Nanobody variants against the archaeal ribonuclease VapC

The target was ribonuclease VapC from Archaea: MLVDSFAWLEYFMGTEKGERVKEVVESNIKLYTSPIVIAEIYSKSLRTDGRAEERRDFIVKRCAIIPIDEEIAVESAKIHAEAKKSMGDFGLADAFVLASARFKNVKVLTGDPHFKDFLESIML

The starting binder was a nanobody, numbered here sequentially along its chain: EVQLVESGGGLVQPGGSLRLSCAASGFLLFVFHMSWVRQAPGKGLEWIGRIGYFGRTEYNPSLKSLVTISRDNSKNTLYLQMNSLRAEDTATYYCARHAFKGLEMDYWGQGTTVTVSS

Modelled complex:
Amino acid sequence: MLVDSFAWLEYFMGTEKGERVKEVVESNIKLYTSPIVIAEIYSKSLRTDGRAEERRDFIVKRCAIIPIDEEIAVESAKIHAEAKKSMGDFGLADAFVLASARFKNVKVLTGDPHFKDFLESIML
Amino acid sequence: EVQLVESGGGLVQPGGSLRLSCAASGFLLFVFHMSWVRQAPGKGLEWIGRIGYFGRTEYNPSLKSLVTISRDNSKNTLYLQMNSLRAEDTATYYCARHAFKGLEMDYWGQGTTVTVSS
Repeated sequence: MLVDSFAWLEYFMGTEKGERVKEVVESNIKLYTSPIVIAEIYSKSLRTDGRAEERRDFIVKRCAIIPIDEEIAVESAKIHAEAKKSMGDFGLADAFVLASARFKNVKVLTGDPHFKDFLESIML
Repeated sequence: EVQLVESGGGLVQPGGSLRLSCAASGFLLFVFHMSWVRQAPGKGLEWIGRIGYFGRTEYNPSLKSLVTISRDNSKNTLYLQMNSLRAEDTATYYCARHAFKGLEMDYWGQGTTVTVSS
């Protein structure tokens, strides 16, 4: 399962949706992350409470990192181009997350509405 | 406009091989699941197999040893290789696109006819 930035933020903030993320994080389920997700969490943490290094360390100890190589970058671009036909605000970062999940054949745990109705999504 | 055009059908002898093509336009086929489906005369639709993300394939177990699905992303074209053809493989062969977010098939080609006969 790939845990996205939305899900991680809910987890770290201890929200109601974060409790559902906690059940997954504290289980034996294999978890993945992306360098894009790490960057988003680190930047947000620096801009809020400064706990960026603590959160990064937790994520990289709990997750296997799916590296972003040229193959994933190109697949992300293709997904982004197709998604923008119907979702004009579908971001390139969303496309990287989806391509990474497809590469590992895993689902994305997210609350981001852009992922609604994708086969790869588990909505919080 | 989304279009799927099958080609490569025709008359083939028993034991022969044939490769069908499906040219896609109006979308990039590699961000979709794509299927081959056939319909023998007087019969219902029979799913042959699917190719999805990163070229992963899944086949109807009864046909798995006889068929191979592939694609050429540079040509936006899907292929079906069929081997050891028999009379019961006589059918109209369709390519179909699955929905971007789901598994329902939302676009179909007009089909190409394969006849296996002496």

Every structure and every effect on binding described below came from computation, not from experiment.

The first mutant was Y53F + K101S. In the starting binder, Y53 of CDR2 lay against target R102 and hydrogen-bonded to it, while K101 of CDR3 touched target M87, D117 and F118 and formed hydrogen bonds with the backbone of K116 and L119. Together, these mutations were predicted to disfavor binding. The mutant could not be placed reliably on the target. Serine is probably too short to cover the surface that lysine did, and phenylalanine lacks the tyrosine hydroxyl, but this pairing could not separate their effects. The starting design remained the current lead.

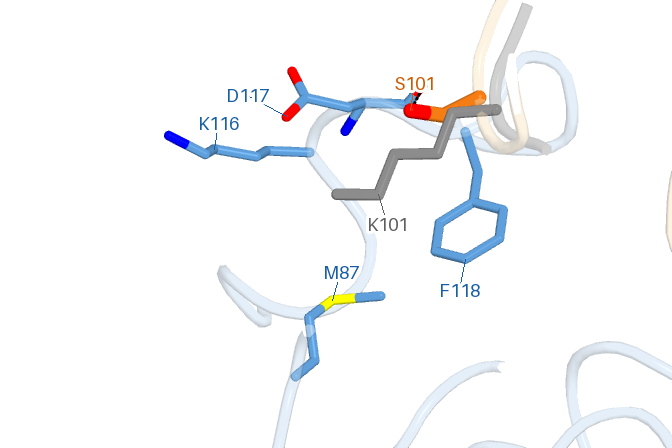
Binder mutation K101S is shown with target M87, K116, D117 and F118, with the old side chain in gray, the new one in orange and the target residues in blue. Each close-up shows one of several predicted models, with close polar atoms joined by dashes; the text counts only contacts that most of the models share.

The next mutant, Y53R, put arginine in place of the binder tyrosine that rested on target R102. This variant was expected to bind worse than the current lead and was not kept. No dependable model of its complex emerged. The likely drawbacks were the loss of an aromatic ring, which can lie against the flat guanidinium group of an arginine, and the arrival of a positive charge beside the positive R102.

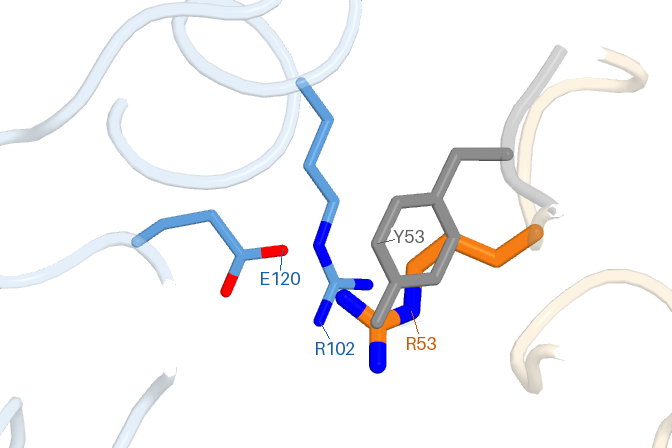
The Y53R variant is laid onto the earlier design's pose, with target R102 and E120.

G102F + L103V changed neighboring residues of CDR3, where G102 only grazed target L119 and L103 packed against it. The model suggested that the pair hindered recognition of the target, and the current lead stood. The binding geometry was left uncertain. Phenylalanine may have crowded the loop or restricted a backbone that relied on the flexibility of glycine, and the shorter valine may have reached L119 less well.

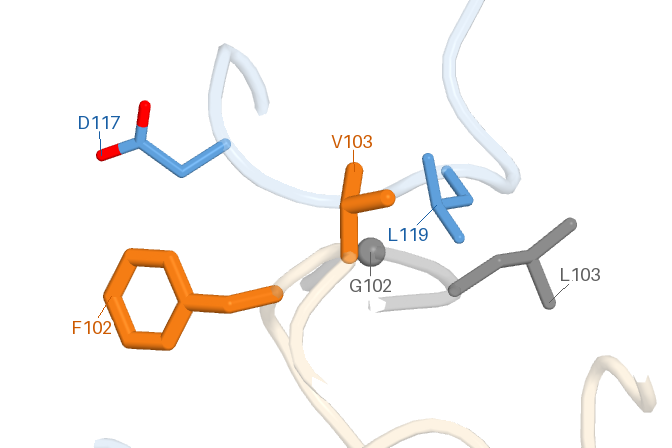
Binder mutations G102F + L103V are shown with target D117 and L119.

Y53E returned to the binder tyrosine that contacted target R102, this time with an acidic replacement. Introduced into the binder, it gave a predicted affinity that was compromised, and it was set aside. The calculation did not settle on a bound arrangement. Although glutamate could in principle pair with R102, target E120 also lay nearby and might have repelled it. With both charges faring worse than tyrosine, the ring itself seemed to matter.

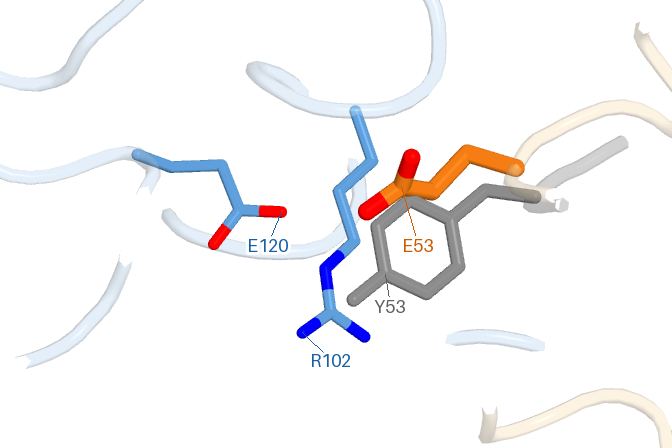
The Y53E variant is superimposed on the earlier design's pose, with target R102 and E120.

F32G + Y53E combined that glutamate beside target R102 with removal of the CDR1 side chain of F32, which lay against target E82. The combination was computed to disfavor binding, so neither mutation was retained. Again there was no trustworthy structure to inspect. Glycine would give up the packing on E82 and might loosen CDR1, but Y53E had been unfavorable alone, and any separate cost of F32G remained unknown.

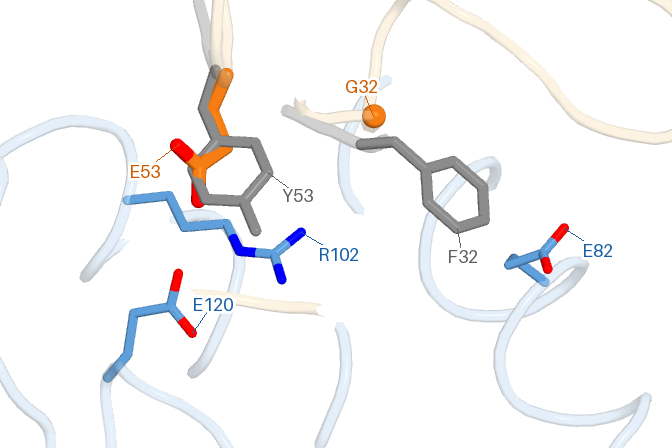
The F32G + Y53E variant is laid onto the earlier design's pose, with target E82, R102 and E120.

R56K exchanged one basic residue for another in CDR2, where R56 donated hydrogen bonds to the backbone of target R102 and F103. By prediction, the R56K variant bound worse, and arginine was kept. The position of the mutant on the target was unresolved. Since lysine preserved the charge, the site probably depended on the reach of arginine and on its planar guanidinium group, which can serve neighboring carbonyl oxygens at once.

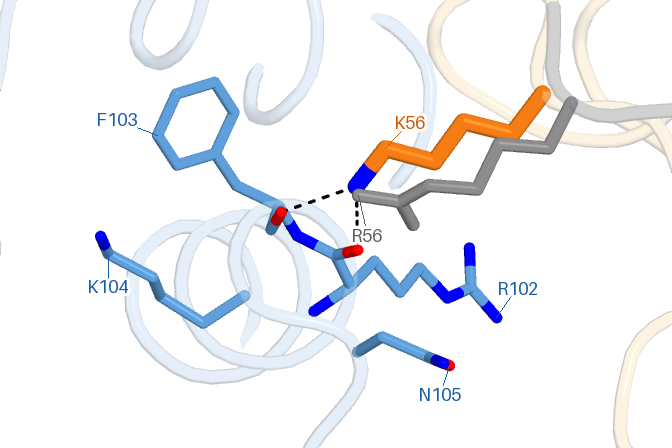
Binder mutation R56K is shown with target R102, F103, K104 and N105.

L28F enlarged a CDR1 residue that had no persistent contact with the target. The model suggested that this mutation enhanced recognition, and the mutant became the current lead. F28 made no lasting contact either, so the contacts did not explain the gain. An influence on the shape of CDR1 was one possibility.

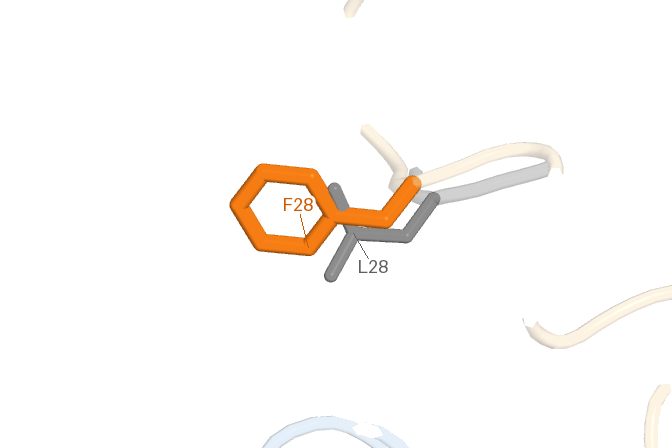
Binder mutation L28F is shown, with no target residue near enough to be drawn.

F30G + F100L was made on this new background. Binder F30, in CDR1, had rested against target K78, and F100, in CDR3, against target E82, A83 and F118. The pair was predicted to favor binding strongly, and both mutations joined L28F in the current lead. G30 only brushed target E75, while L100 kept the contacts with A83 and F118 but not with E82. Elsewhere, binder F28 now packed against target K78 and E82 and hydrogen-bonded to E82 through its backbone, although binder K101 lost its main-chain hydrogen bond with target L119. Removing the ring at position 30 plausibly let F28 settle onto the target helix, and leucine may have fitted the nonpolar patch at A83 and F118 more comfortably. Neither mutation was tested alone, so the gain belonged to the pair.

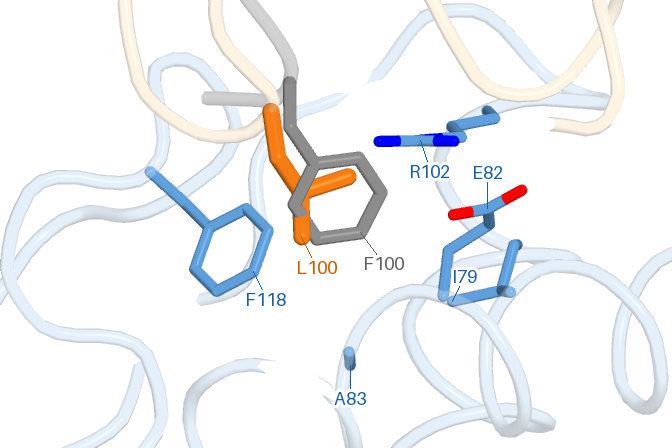
Binder mutation F100L is shown with target I79, E82, A83, R102 and F118.

R56W + L100A altered CDR2 and CDR3 together. In the current lead, R56 hydrogen-bonded to the backbone of target R102 and F103 and touched N105, while L100 sat against target A83 and F118. These mutations gave a modelled affinity that was severely compromised, and they were dropped. No reliable complex was obtained. Tryptophan presumably could not reproduce the hydrogen bonding of arginine, and alanine would leave much of the nonpolar patch uncovered; either or both could have been responsible.

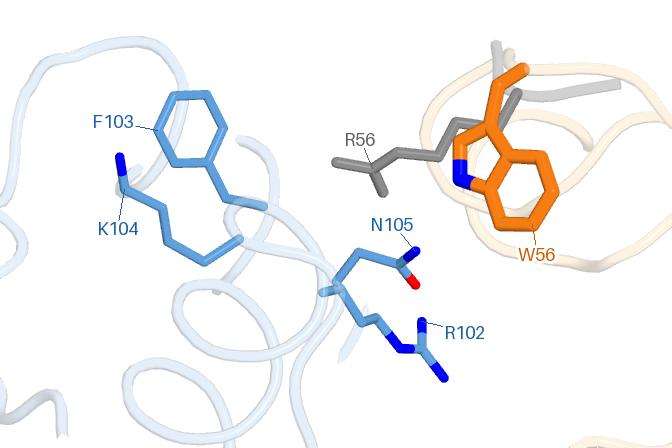
R56W is shown with the variant laid onto the earlier design's pose, beside target R102, F103, K104 and N105.

F54W + L103F enlarged binder F54, which lay among target E71, E75, R102 and F103, and binder L103, which leaned on target L119. The pair had a neutral influence on predicted binding, leaving the current lead unchanged. W54 kept the neighbors of phenylalanine and also reached target I72, F103 stayed against L119, and binder G102 gained a main-chain hydrogen bond with target D117. Both sites apparently had room for a larger side chain, but the added contacts brought no evident advantage.

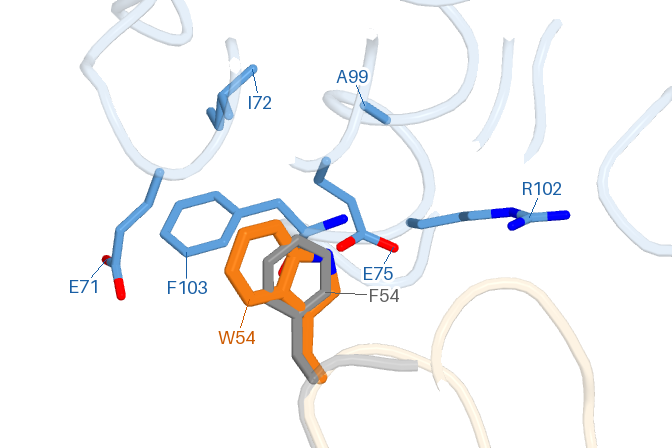
Binder mutation F54W is shown with target E71, I72, E75, A99, R102 and F103.

L103F was then made alone, replacing the binder leucine that touched target L119. This variant was expected to bind about as well as the current lead and was not carried forward. F103 contacted L119 just as leucine had, suggesting that either large hydrophobic side chain could serve there. The result also implied that F54W had been roughly neutral in the preceding mutant.

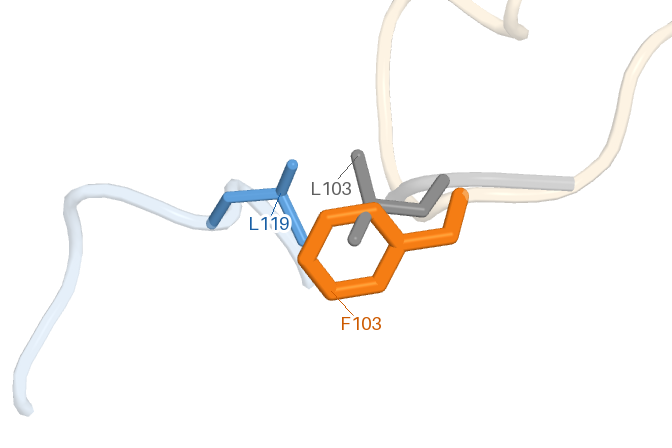
Binder mutation L103F is shown with target L119.

In K101V + G102D, the mutated binder lysine had stretched across target M87, D117 and F118 and hydrogen-bonded to the backbone of K116, while the glycine had lightly touched target D117 and L119. The model suggested that these mutations greatly hindered recognition, and they were discarded. V101 still met D117 and F118 but lost both M87 and the hydrogen bond to K116, and D102 only skimmed L119. Valine probably lacked the necessary length and polar tip. Removing a positive charge while adding a negative one near the acidic D117 may also have been costly, though the loss could not be divided between the mutations.

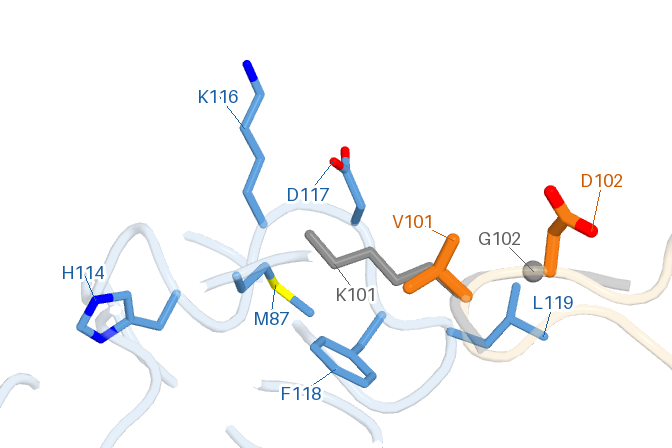
Binder mutations K101V + G102D are shown with target M87, H114, K116, D117, F118 and L119.

G30S added a small polar side chain to the CDR1 glycine that made only glancing contact with target E75. Introduced into the binder, it gave a predicted affinity that was improved, and this mutant became the current lead. S30 formed a hydrogen bond with E75. A hydroxyl is a good partner for a carboxylate, and serine was probably small enough to supply one without displacing binder F28 from target K78.

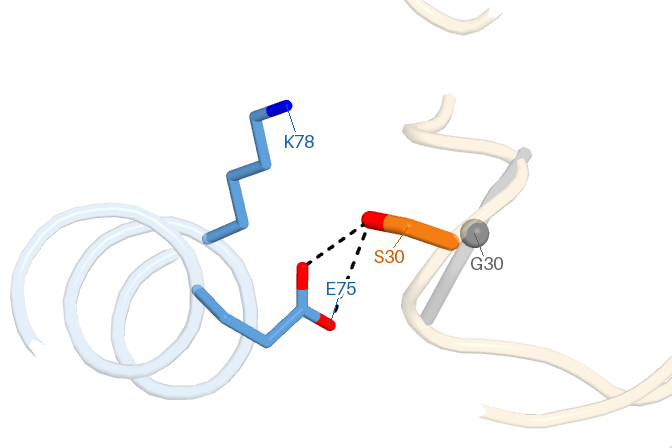
Binder mutation G30S is shown with target E75 and K78.

Y53F removed the hydroxyl from binder Y53, which in the current lead hydrogen-bonded to target R102 and lay against R102 and E120. The mutation had a neutral influence on computed binding, and tyrosine stayed in place. F53 still packed against R102, without the hydrogen bond or the E120 contact. The ring therefore seemed more important than its hydroxyl. This also pointed to K101S as the likelier cause of the loss in the first mutant, although the background had since changed.

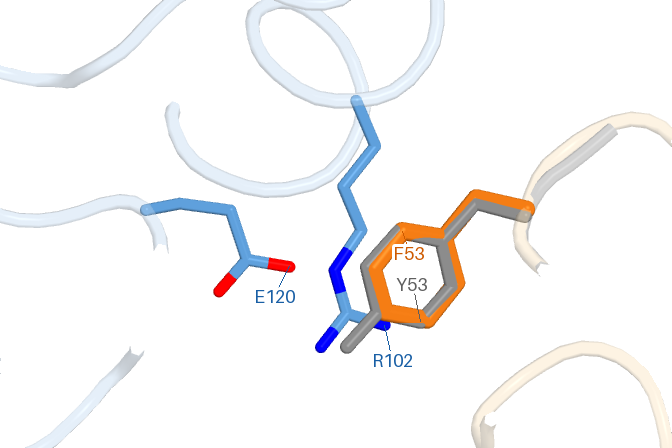
Binder mutation Y53F is shown with target R102 and E120.

Y53D + K101L replaced the same tyrosine, beside target R102 and E120, along with the binder lysine that contacted target M87, D117, F118 and the K116 backbone. This variant was predicted to bind far worse, and the current lead was retained. D53 touched R102 and formed a salt bridge with it, but sat close to the like charge of E120. L101 kept D117 and F118 while losing M87 and the K116 hydrogen bond, and binder L100 exchanged its contact with target F118 for one with E82. The salt bridge apparently could not offset the combined loss of the ring and the lysine, whose individual costs were not resolved.

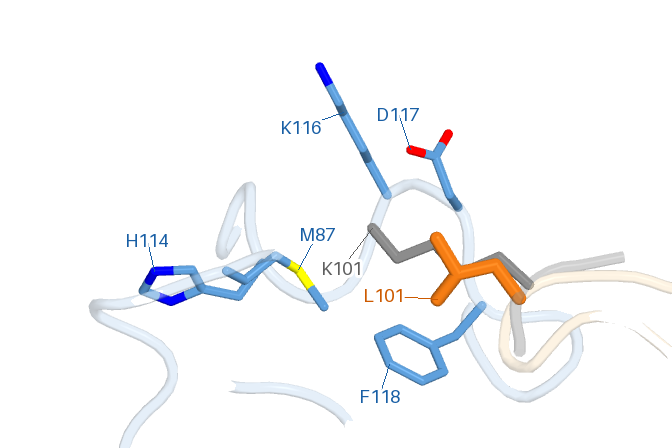
Binder mutation K101L is shown with target M87, H114, K116, D117 and F118.

The best design overall carried L28F + F30S + F100L relative to the start. Its interface was modelled with confidence, and it was predicted to bind far better than the starting nanobody.

Its sequence was: EVQLVESGGGLVQPGGSLRLSCAASGFFLSVFHMSWVRQAPGKGLEWIGRIGYFGRTEYNPSLKSLVTISRDNSKNTLYLQMNSLRAEDTATYYCARHALKGLEMDYWGQGTTVTVSS

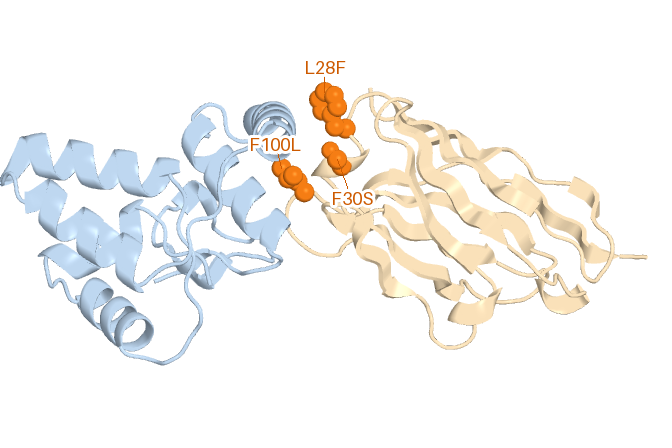
The whole final complex is shown with the target in pale blue, the binder in pale orange and the side chains that differ from the start as orange spheres.

Taken together, the predictions favored a CDR1 lying along the target helix from E75 to K85. The preferred binder had phenylalanine at position 28 against target K78 and E82, and a small hydrogen-bond donor, serine, at position 30 facing target E75, with binder V31 and F32 adding nonpolar packing. In CDR2, the predictions favored an aromatic ring at position 53 against target R102 and arginine at position 56 to reach the target backbone, while accepting phenylalanine or tryptophan at position 54. In CDR3, they favored the design with leucine at position 100 on target A83 and F118, lysine at 101 reaching target M87 and the K116 backbone, glycine at 102, and leucine or phenylalanine at 103 against target L119.

The clearest changes to avoid in the binder were a charge of either sign at position 53 and lysine at position 56. Predicted binding also fell whenever K101 or G102 was replaced, and in mutants containing F32G, R56W, L100A or L103V, although that evidence came only from paired mutations.